The target is a Leptospira toxin of the type II toxin-antitoxin MqsR family: MKSRKPRFSLERIRDLIRSGNVVVTSTAQKDALEEFGLSEDEVKEEVLKLSSANFVESAPSKNFPGDYLDVYKQFIVGCKEEAYIKLQIREDFGVIVSFHLFGRM

The starting binder is a nanobody, numbered sequentially along its chain: QVQLQESGGGLVQAGGSLRLSCAASGITIDDSVAAWYRQTPGKQRERIAIILGEDMTKYVDSVKGRFTISRDDAKNTMYLQMNSLIPEDTAVYYCNLYDFTSDGSGEFWGRGTQVTVSS

Predicted starting complex, target first:
């Protein structure tokens, strides 16, 4: 069931990024580079800029009931395009699951 | 079909070593977060080691310096090298693989392998 409240705290996501306890998926890295020209570190920097105003929805995983993903959108200034960003926290590390052009999916 | 198969468990004397293996099929471990958990009867499963990305590893304090998690991408296999074993390490050990290729995350568990450390 989709939710209008984030499942995961952005403050905690920021802390995890700053402590190096974050994974950017290979798909997110590839999409970010190809679609926005962003490196992995630059992807992390964009996520650090997110606020509650960027939140779209929290949706359950189709493949794993009980897992949730928080969806954000972020305007990427350098390429004037909007990014679709999926985030979650797994126990004690963060995951940047998706980072691609908004509306692509 | 994703399957994780642990091997390498068994009985070992204190001070000894074991190497656990987790062979994966139906999933590529180089796009995953891999971890080892252990569980003693009546307690919650505890994550003891995790490998993030290429070479970032983390351990709980009780195994730091004694256990090493690694993976061999060519063999699609994750390992836990356990040295200087103590009776408190006796548990069922589970491999865990977290795959990010779906619309969400896929989490997979092995069936577990018993490790028993005698004094």
């Amino acid at each position: 069931m989709k939710s209008r409240k984030p499942r995961f705290s952005l403050e905690r996501i920021r802390d995890l990024i700053r402590s190096g306890n974050v994974v950017v998926t290979s798909t997110a890295q590839k999409d970010a580079l190809e679609e926005f020209g962003l490196s992995e570190d630059e992807v992390k920097e964009e996520v650090l800029k997110l606020s509650s105003a960027n939140f779209v929805e929290s949706a359950p995983s189709k493949n794993f009931p009980g897992d949730y993903l928080d969806v954000y959108k972020q305007f990427i200034v350098g390429c004037k395009e909007e990014a679709y960003i999926k985030l979650q926290i797994r126990e004690d590390f963060g995951v940047i699951v998706s980072f691609h052009l908004f509306g692509r999916m | 079909q994703v399957q994780l198969q642990e091997s390498g468990g068994g009985l070992v004397q204190a001070g000894g070593s074991l190497r656990l293996s987790c062979a994966a099929s139906g999933i590529t471990i180089d796009d995953s977060v891999a971890a080892w958990y252990r569980q003693t009867p009546g307690k919650q499963r505890e994550r003891i080691a995790i490998i993030l990305g290429e070479d970032m590893t983390k351990y709980v304090d009780s195994v730091k310096g004694r256990f090493t998690i690694s993976r061999d991408d060519a063999k699609n296999t994750m390992y836990l090298q356990m040295n200087s074993l103590i009776p408190e390490d006796t548990a069922v050990y589970y491999c865990n693989l977290y795959d990010f290729t779906s619309d969400g995350s896929g989490e997979f568990w092995g069936r577990g392998t018993q490790v028993t450390v005698s004094s």

The site spans target strands bearing Val23, Lys86, Arg90 and Val95, with nearby loops bearing Ser61, Phe64 and Phe93. Every structure and outcome here is computed, and none is measured. Each design mutates the parent sequence, the best binder so far. Mutated residues are the binder's, and the partners they touch are the target's.

## Position 105

Is predicted binding preserved with S105V? Ser105 in CDR3 has no known partners, since the starting binder cannot be placed reliably on the target.

Yes, essentially preserved, and the parent sequence stays. Val105 lies against target Gln88 and Arg90, with a backbone hydrogen bond to Arg90, but this brings no clear gain.

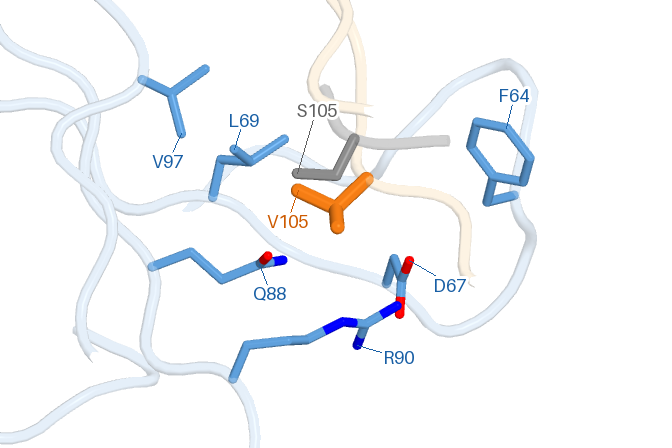
S105V near target Gln88 and Arg90, with the old side chain gray, the new one orange and target residues blue. Only one of the repeated predictions is pictured each time, with dashes for its possible hydrogen bonds; the description keeps to bonds found in a majority of the models.

## Position 98

Is the Y98V variant a stronger binder? Tyr98, at the base of CDR3, likewise has no established contacts.

Yes, it is predicted to be stronger, and it becomes the parent sequence. Val98 rests against target Phe64. A compact hydrophobic side chain may help the loop settle.

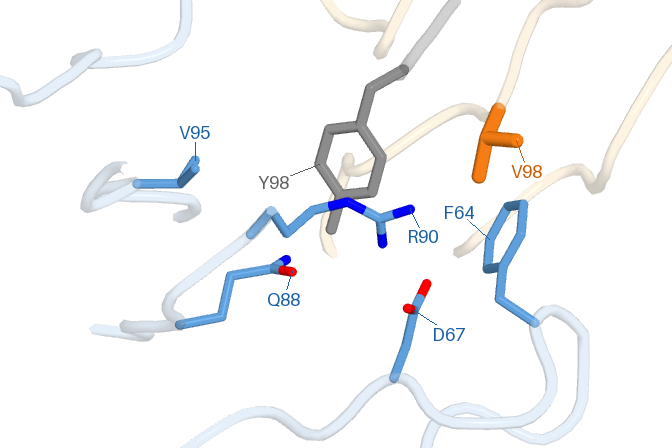
Y98V near target Phe64 and Arg90.

## Position 106

Is G106E likely to make the binder stickier? Gly106 in CDR3 only grazes target Asn63 and Phe64.

No, predicted binding is about unchanged, so the mutation is dropped. The binder shifts, Glu106 meets Phe64, and binder residues 102 and 103 gain hydrogen bonds. Losing Val98's packing and the salt bridges to target Glu91 and Asp92 may cancel the benefit.

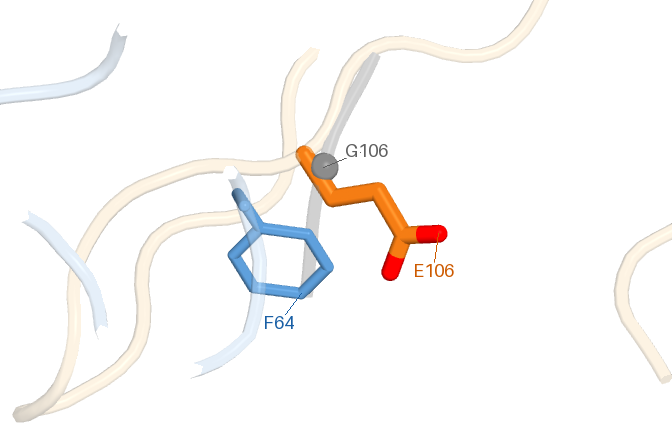
G106E beside target Phe64, with the old binder laid onto the new pose.

## Positions 30, 31, 58 and 98

Are D30Q, D31Q, K58R and V98Q expected to enhance or reduce affinity? In CDR1, Asp30 brushes target Ser26 and Asp31 hydrogen-bonds to it. Lys58 in CDR2 binds the Glu91 backbone, forms a salt bridge with Asp92 and leans on Phe93. Val98 touches Phe64.

They are expected to reduce it sharply, leaving no reliable pose. Several contacts are disturbed at once, so no single mutation can be blamed.

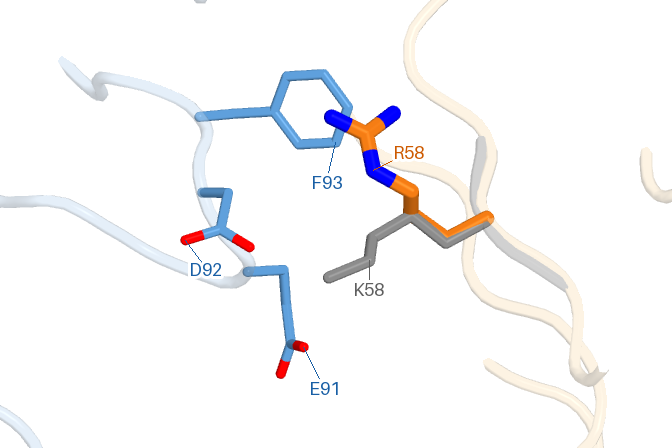
K58R near target Glu91, Asp92 and Phe93, with the variant laid onto the parent's pose.

## Positions 31, 53, 58 and 102

True or false: D31Q, G53V, K58R and S102G change binding very little. Asp31 holds target Ser26, and Lys58 holds Glu91 through Phe93. Gly53 skims Val23, while Ser102 skims Lys86, Val97 and Ser98.

False; predicted binding deteriorates badly, and the pose is uncertain. Sharing D31Q and K58R with the previous design makes that pair suspect, though unproven.

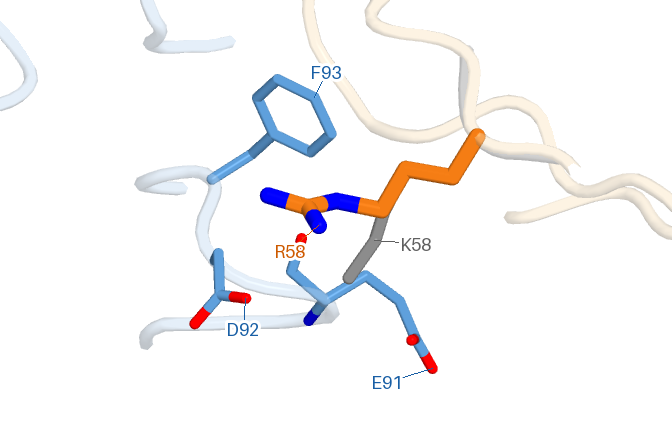
K58R beside target Asp92 and its neighbors, with the variant overlaid on the parent's pose.

## Position 102

Is binding preserved with S102R alone? Ser102 in CDR3 makes only light contact with target Lys86, Val97 and Ser98.

No, it is predicted to be reduced. In a shifted pose, Arg102 forms a salt bridge with target Asp31, bonds to Lys86 through its backbone and touches target His100. It also approaches target Arg104, where repulsion may offset these gains.

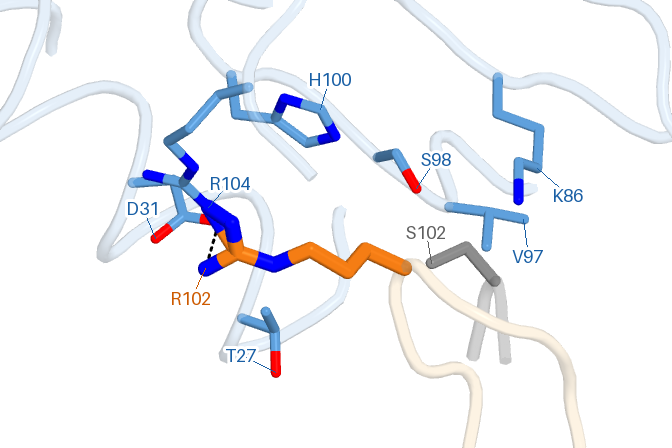
S102R among target Asp31, Lys86, His100 and Arg104.

## Positions 53, 56, 102 and 106

Do G53S, M56N, S102R and G106E make a stronger binder? Met56 in CDR2 covers target Asn21, Val22, Val23 and Phe93. Gly53 lightly touches Val23, Ser102 the area around Lys86, and Gly106 Asn63 and Phe64.

Yes, stronger in the prediction, and this becomes the parent sequence. Ser53 has no steady partner, Asn56 bonds to the Gly20 backbone, Glu106 meets Phe64, and Arg102 again pairs with target Asp31 near Arg104. The binder moves, giving up its salt bridges to Glu91 and Asp92, while Leu52 gains Asn21, Phe100 gains Phe93 and Asp103 gains Ser61. Neither S102R nor G106E helps alone, so the benefit probably comes from the CDR2 mutations or the combination.

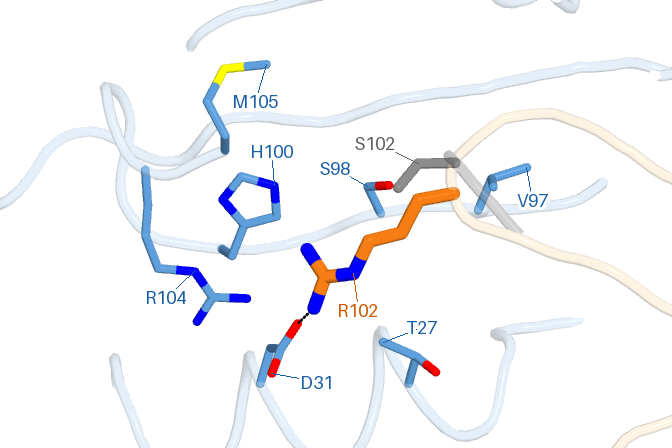
S102R near target Asp31, His100 and Arg104.

## Positions 31, 98, 101 and 103

Are D31S, V98Y, T101I and D103G likely to make the binder stickier? Asp31 bonds to target Ser26, Val98 now touches Arg90, and Thr101 grazes Val97. Asp103 in CDR3 hydrogen-bonds along Ser61, Lys62 and Asn63.

No, it is predicted to be less sticky. Tyr98 adds Phe93 and Ile101 reaches Phe64, but Ser31 and Gly103 keep only faint contacts, and Leu52 and Phe100 lose some packing. The new hydrophobic contacts apparently cannot repay these losses.

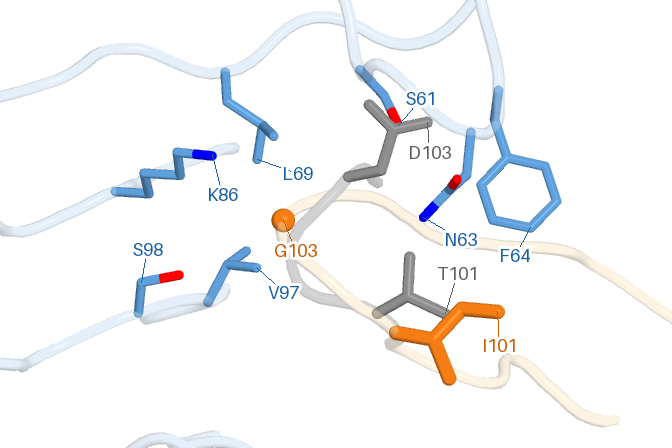
D103G and T101I near target Ser61, Asn63 and Phe64.

## Positions 58, 100, 102 and 104

Should K58R, F100M, R102E and G104K enhance or reduce affinity? Phe100 in CDR3 sits against target Thr25, Arg90, Phe93 and Val95, and Arg102 pairs with target Asp31. Lys58 skims Ser19 through Asn21, and Gly104 skims Ser61, Asp67 and Leu69.

A large reduction is expected, with no dependable pose. Losing the aromatic ring or crowding the glycine's position could each contribute.

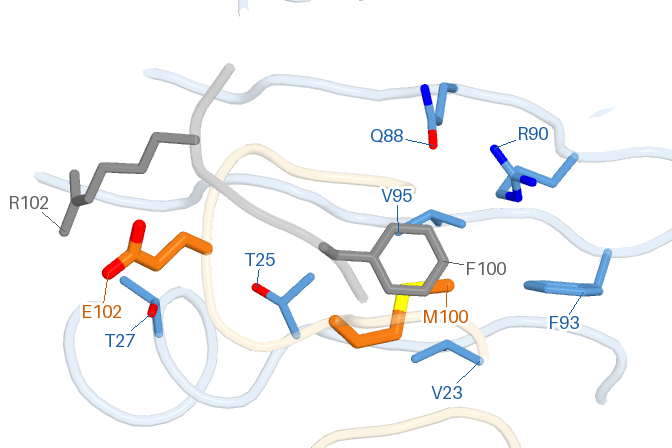
F100M and R102E, with target Thr25, Arg90, Phe93 and Val95.

## Positions 52, 102, 103 and 106

True or false: L52R, R102H, D103P and E106R leave binding much the same. Leu52 in CDR2 nestles against target Asn21, Val23 and Phe93. Arg102 pairs with target Asp31, Asp103 grips the Ser61 loop, and Glu106 touches Phe64.

False; modelled binding falls steeply, and the binder cannot be placed. Arginine likely suits Leu52's largely hydrophobic patch poorly, and proline cannot supply aspartate's side-chain hydrogen bonds.

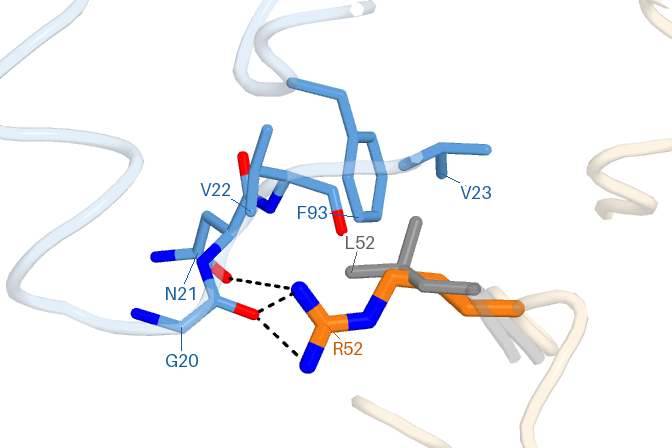
L52R beside target Asn21, Val23 and Phe93.

## Positions 30, 100, 104 and 105

Does binding survive D30M, F100T, G104N and S105N? Asp30 brushes target Ser26, Phe100 covers the patch around Val95, and Gly104 lies near Asp67. Ser105 hydrogen-bonds to Asp67, Gln88 and Arg90.

No, it is predicted to be greatly reduced. Met30 has no steady partner, Thr100 keeps only Thr25, Asn104 touches Asn63, and Asn105 bonds to Gln88 and Arg90 but not Asp67. Asp103 loses hydrogen bonds to Ser61 and Asn63. New salt bridges to Glu91 and Lys86 seem a poor exchange for the ring's packing and these bonds.

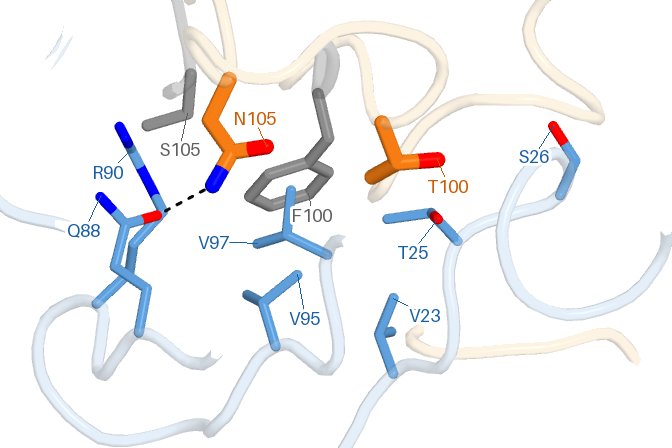
S105N and F100T near target Thr25, Gln88 and Arg90.

## Positions 101, 103 and 107

Is the variant with T101M, D103E and E107W a stronger binder? Thr101 grazes target Val97, Asp103 holds the Ser61 loop, and Glu107 forms a salt bridge with Arg90.

No, it is predicted to be far weaker, with no settled pose. Tryptophan cannot keep the salt bridge, and glutamate may be too long for Asp103's hydrogen bonds.

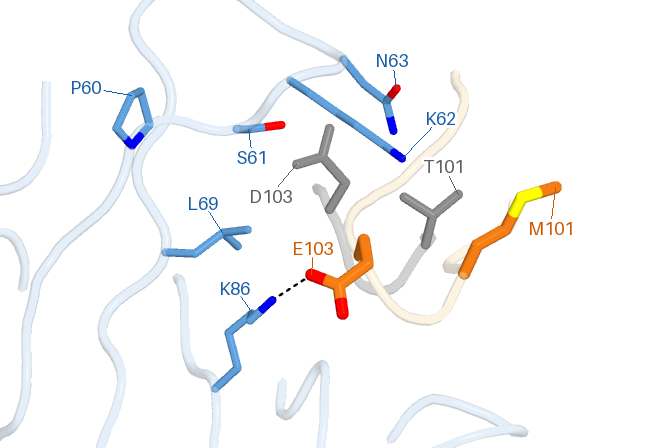
D103E and T101M near target Ser61, Lys62 and Asn63.

## Positions 52, 56, 102 and 107

Are L52M, N56Q, R102L and E107D likely to add stickiness? Leu52 touches target Asn21, Val23 and Phe93, and Asn56 bonds to Gly20. Arg102 and Glu107 pair with target Asp31 and Arg90, respectively.

No, the design is predicted to be much less sticky, and its placement is unclear. Three mutations are conservative, but even modest changes in shape or reach may misalign contacts.

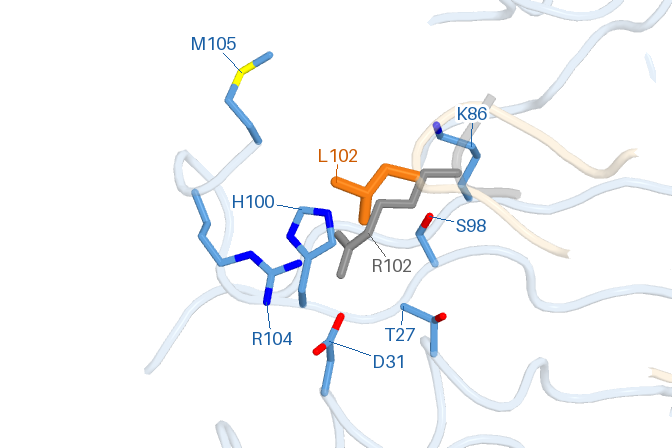
R102L among target Asp31, His100 and Arg104.

## Positions 52, 103 and 105

Are L52M, D103N and S105N expected to raise or lower affinity? Leu52 lies on the target's Val23 patch, Asp103 binds Ser61 through Asn63, and Ser105 binds Asp67, Gln88 and Arg90.

They are expected to lower it greatly, and no trustworthy pose emerges. Asparagine matches aspartate's size but trades an acceptor oxygen for a donor, which may not suit this loop. The other two mutations could matter as much.

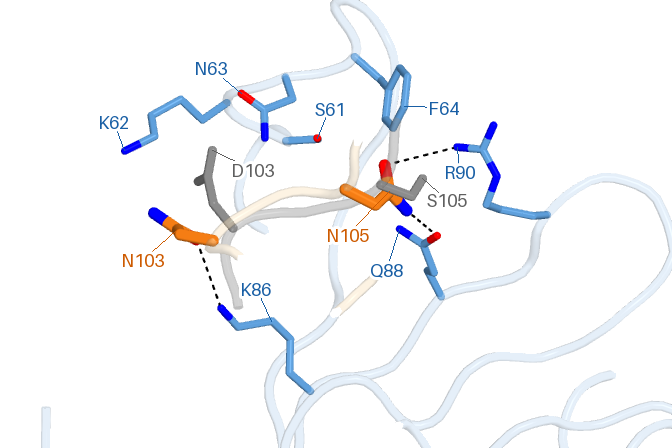
D103N and S105N near target Ser61, Asn63, Gln88 and Arg90.

## Positions 102, 105 and 106

True or false: R102H, S105I and E106D hardly alter binding. Arg102 contacts target Asp31, Lys86 and His100. Ser105 bonds to Asp67, Gln88 and Arg90, and Glu106 touches Phe64.

False; computed binding deteriorates. His102 keeps the Lys86 backbone bond and reaches Thr27 and Ser98, while Asp106 bonds to Asn63. Ile105 merely rests against Asp67 and Gln88, and Asp103 loses bonds to Ser61 and Asn63. That thinner polar network is a plausible cause.

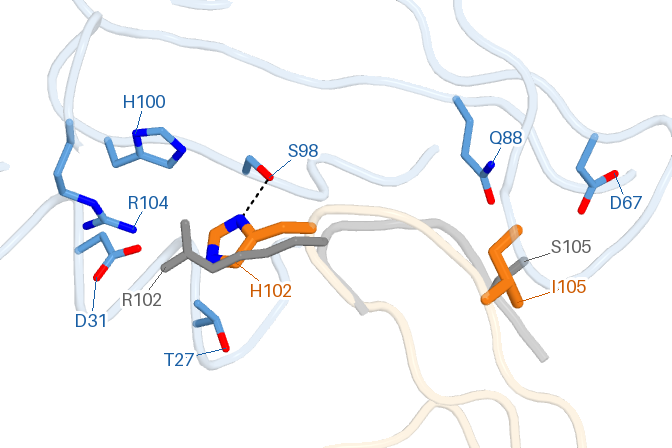
R102H and S105I near target Thr27, Ser98, Asp67 and Gln88.

## Positions 34, 99 and 102

Is binding preserved with A34V, D99T and R102D? Ala34 and Asp99 have no steady partners. Arg102 pairs with target Asp31 and bonds to Lys86 and His100, close to Arg104.

It is predicted to be preserved and improved, giving a new parent sequence. Val34 and Thr99 also lack steady partners, and Asp102 keeps just the backbone bond to Lys86. Binder Asp31 gains packing on Ser26, Lys58 gains Asn21, and Phe100 trades Arg90 for Val23. Relieving repulsion from Arg104 may help, but the other mutations could also reshape the loops.

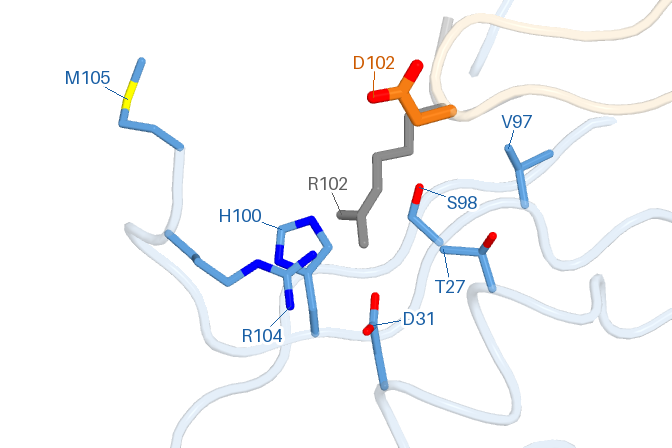
R102D near target Asp31, His100 and Arg104.

## Position 100

Is the F100Y variant a stronger binder? Phe100 lies on target Val23, Thr25 and Val95.

No, it is predicted to be weaker, so the parent sequence stands. Tyr100 swaps Val23 for Val97, and despite small gains elsewhere, Asp103 loses a hydrogen bond to Ser61 and Ser105 its packing on Arg90. The added hydroxyl may displace the ring and nudge CDR3.

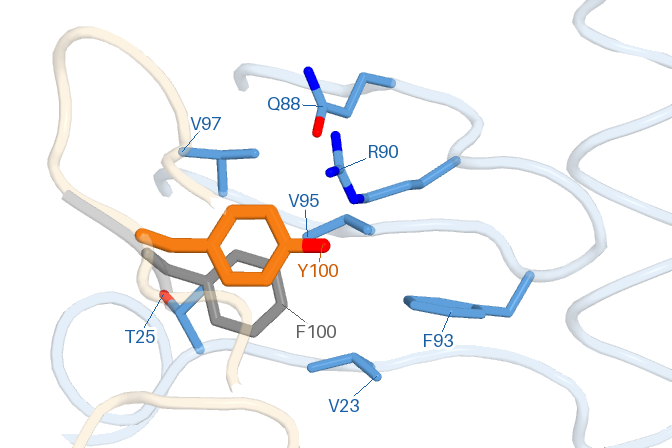
F100Y among target Val23, Thr25, Val95 and Val97.

## What this target wants

The best design carries A34V, G53S, M56N, Y98V, D99T, S102D and G106E: QVQLQESGGGLVQAGGSLRLSCAASGITIDDSVVAWYRQTPGKQRERIAIILSEDNTKYVDSVKGRFTISRDDAKNTMYLQMNSLIPEDTAVYYCNLVTFTDDGSEEFWGRGTQVTVSS

It is predicted to bind far better than the start, with moderate confidence in the modelled interface.

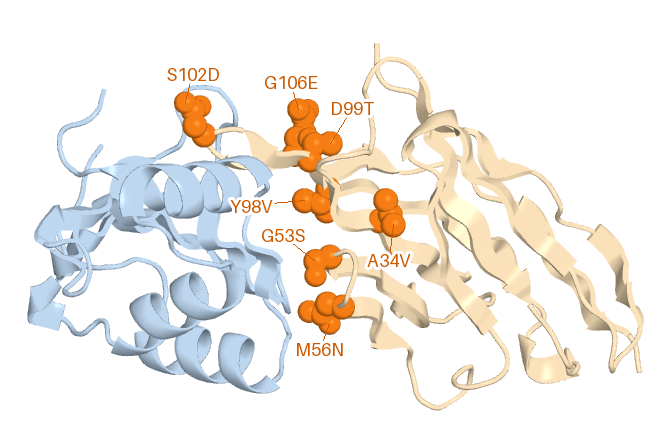
The final complex, with the target pale blue, the binder pale orange and mutated side chains as orange spheres.

The predictions favor hydrophobic cover for target Val23, Phe93 and Val95, supplied by binder Val33, Ile50, Leu52 and Phe100. Single mutations support phenylalanine over tyrosine at 100, and valine over tyrosine at 98.

Around that patch, they favor short polar side chains: binder Asp103 for the Ser61 loop, Ser105 for Gln88 and Arg90, Asp31 for Ser26, and Asn56 for Gly20. Binder Arg47 adds a salt bridge to Asp92, while position 102 holds Lys86 through its backbone and needs no positive charge.

They discourage replacing binder Leu52, Phe100 or Asp103, even with close relatives. Every design that does so fares worse, although only F100Y is tested alone.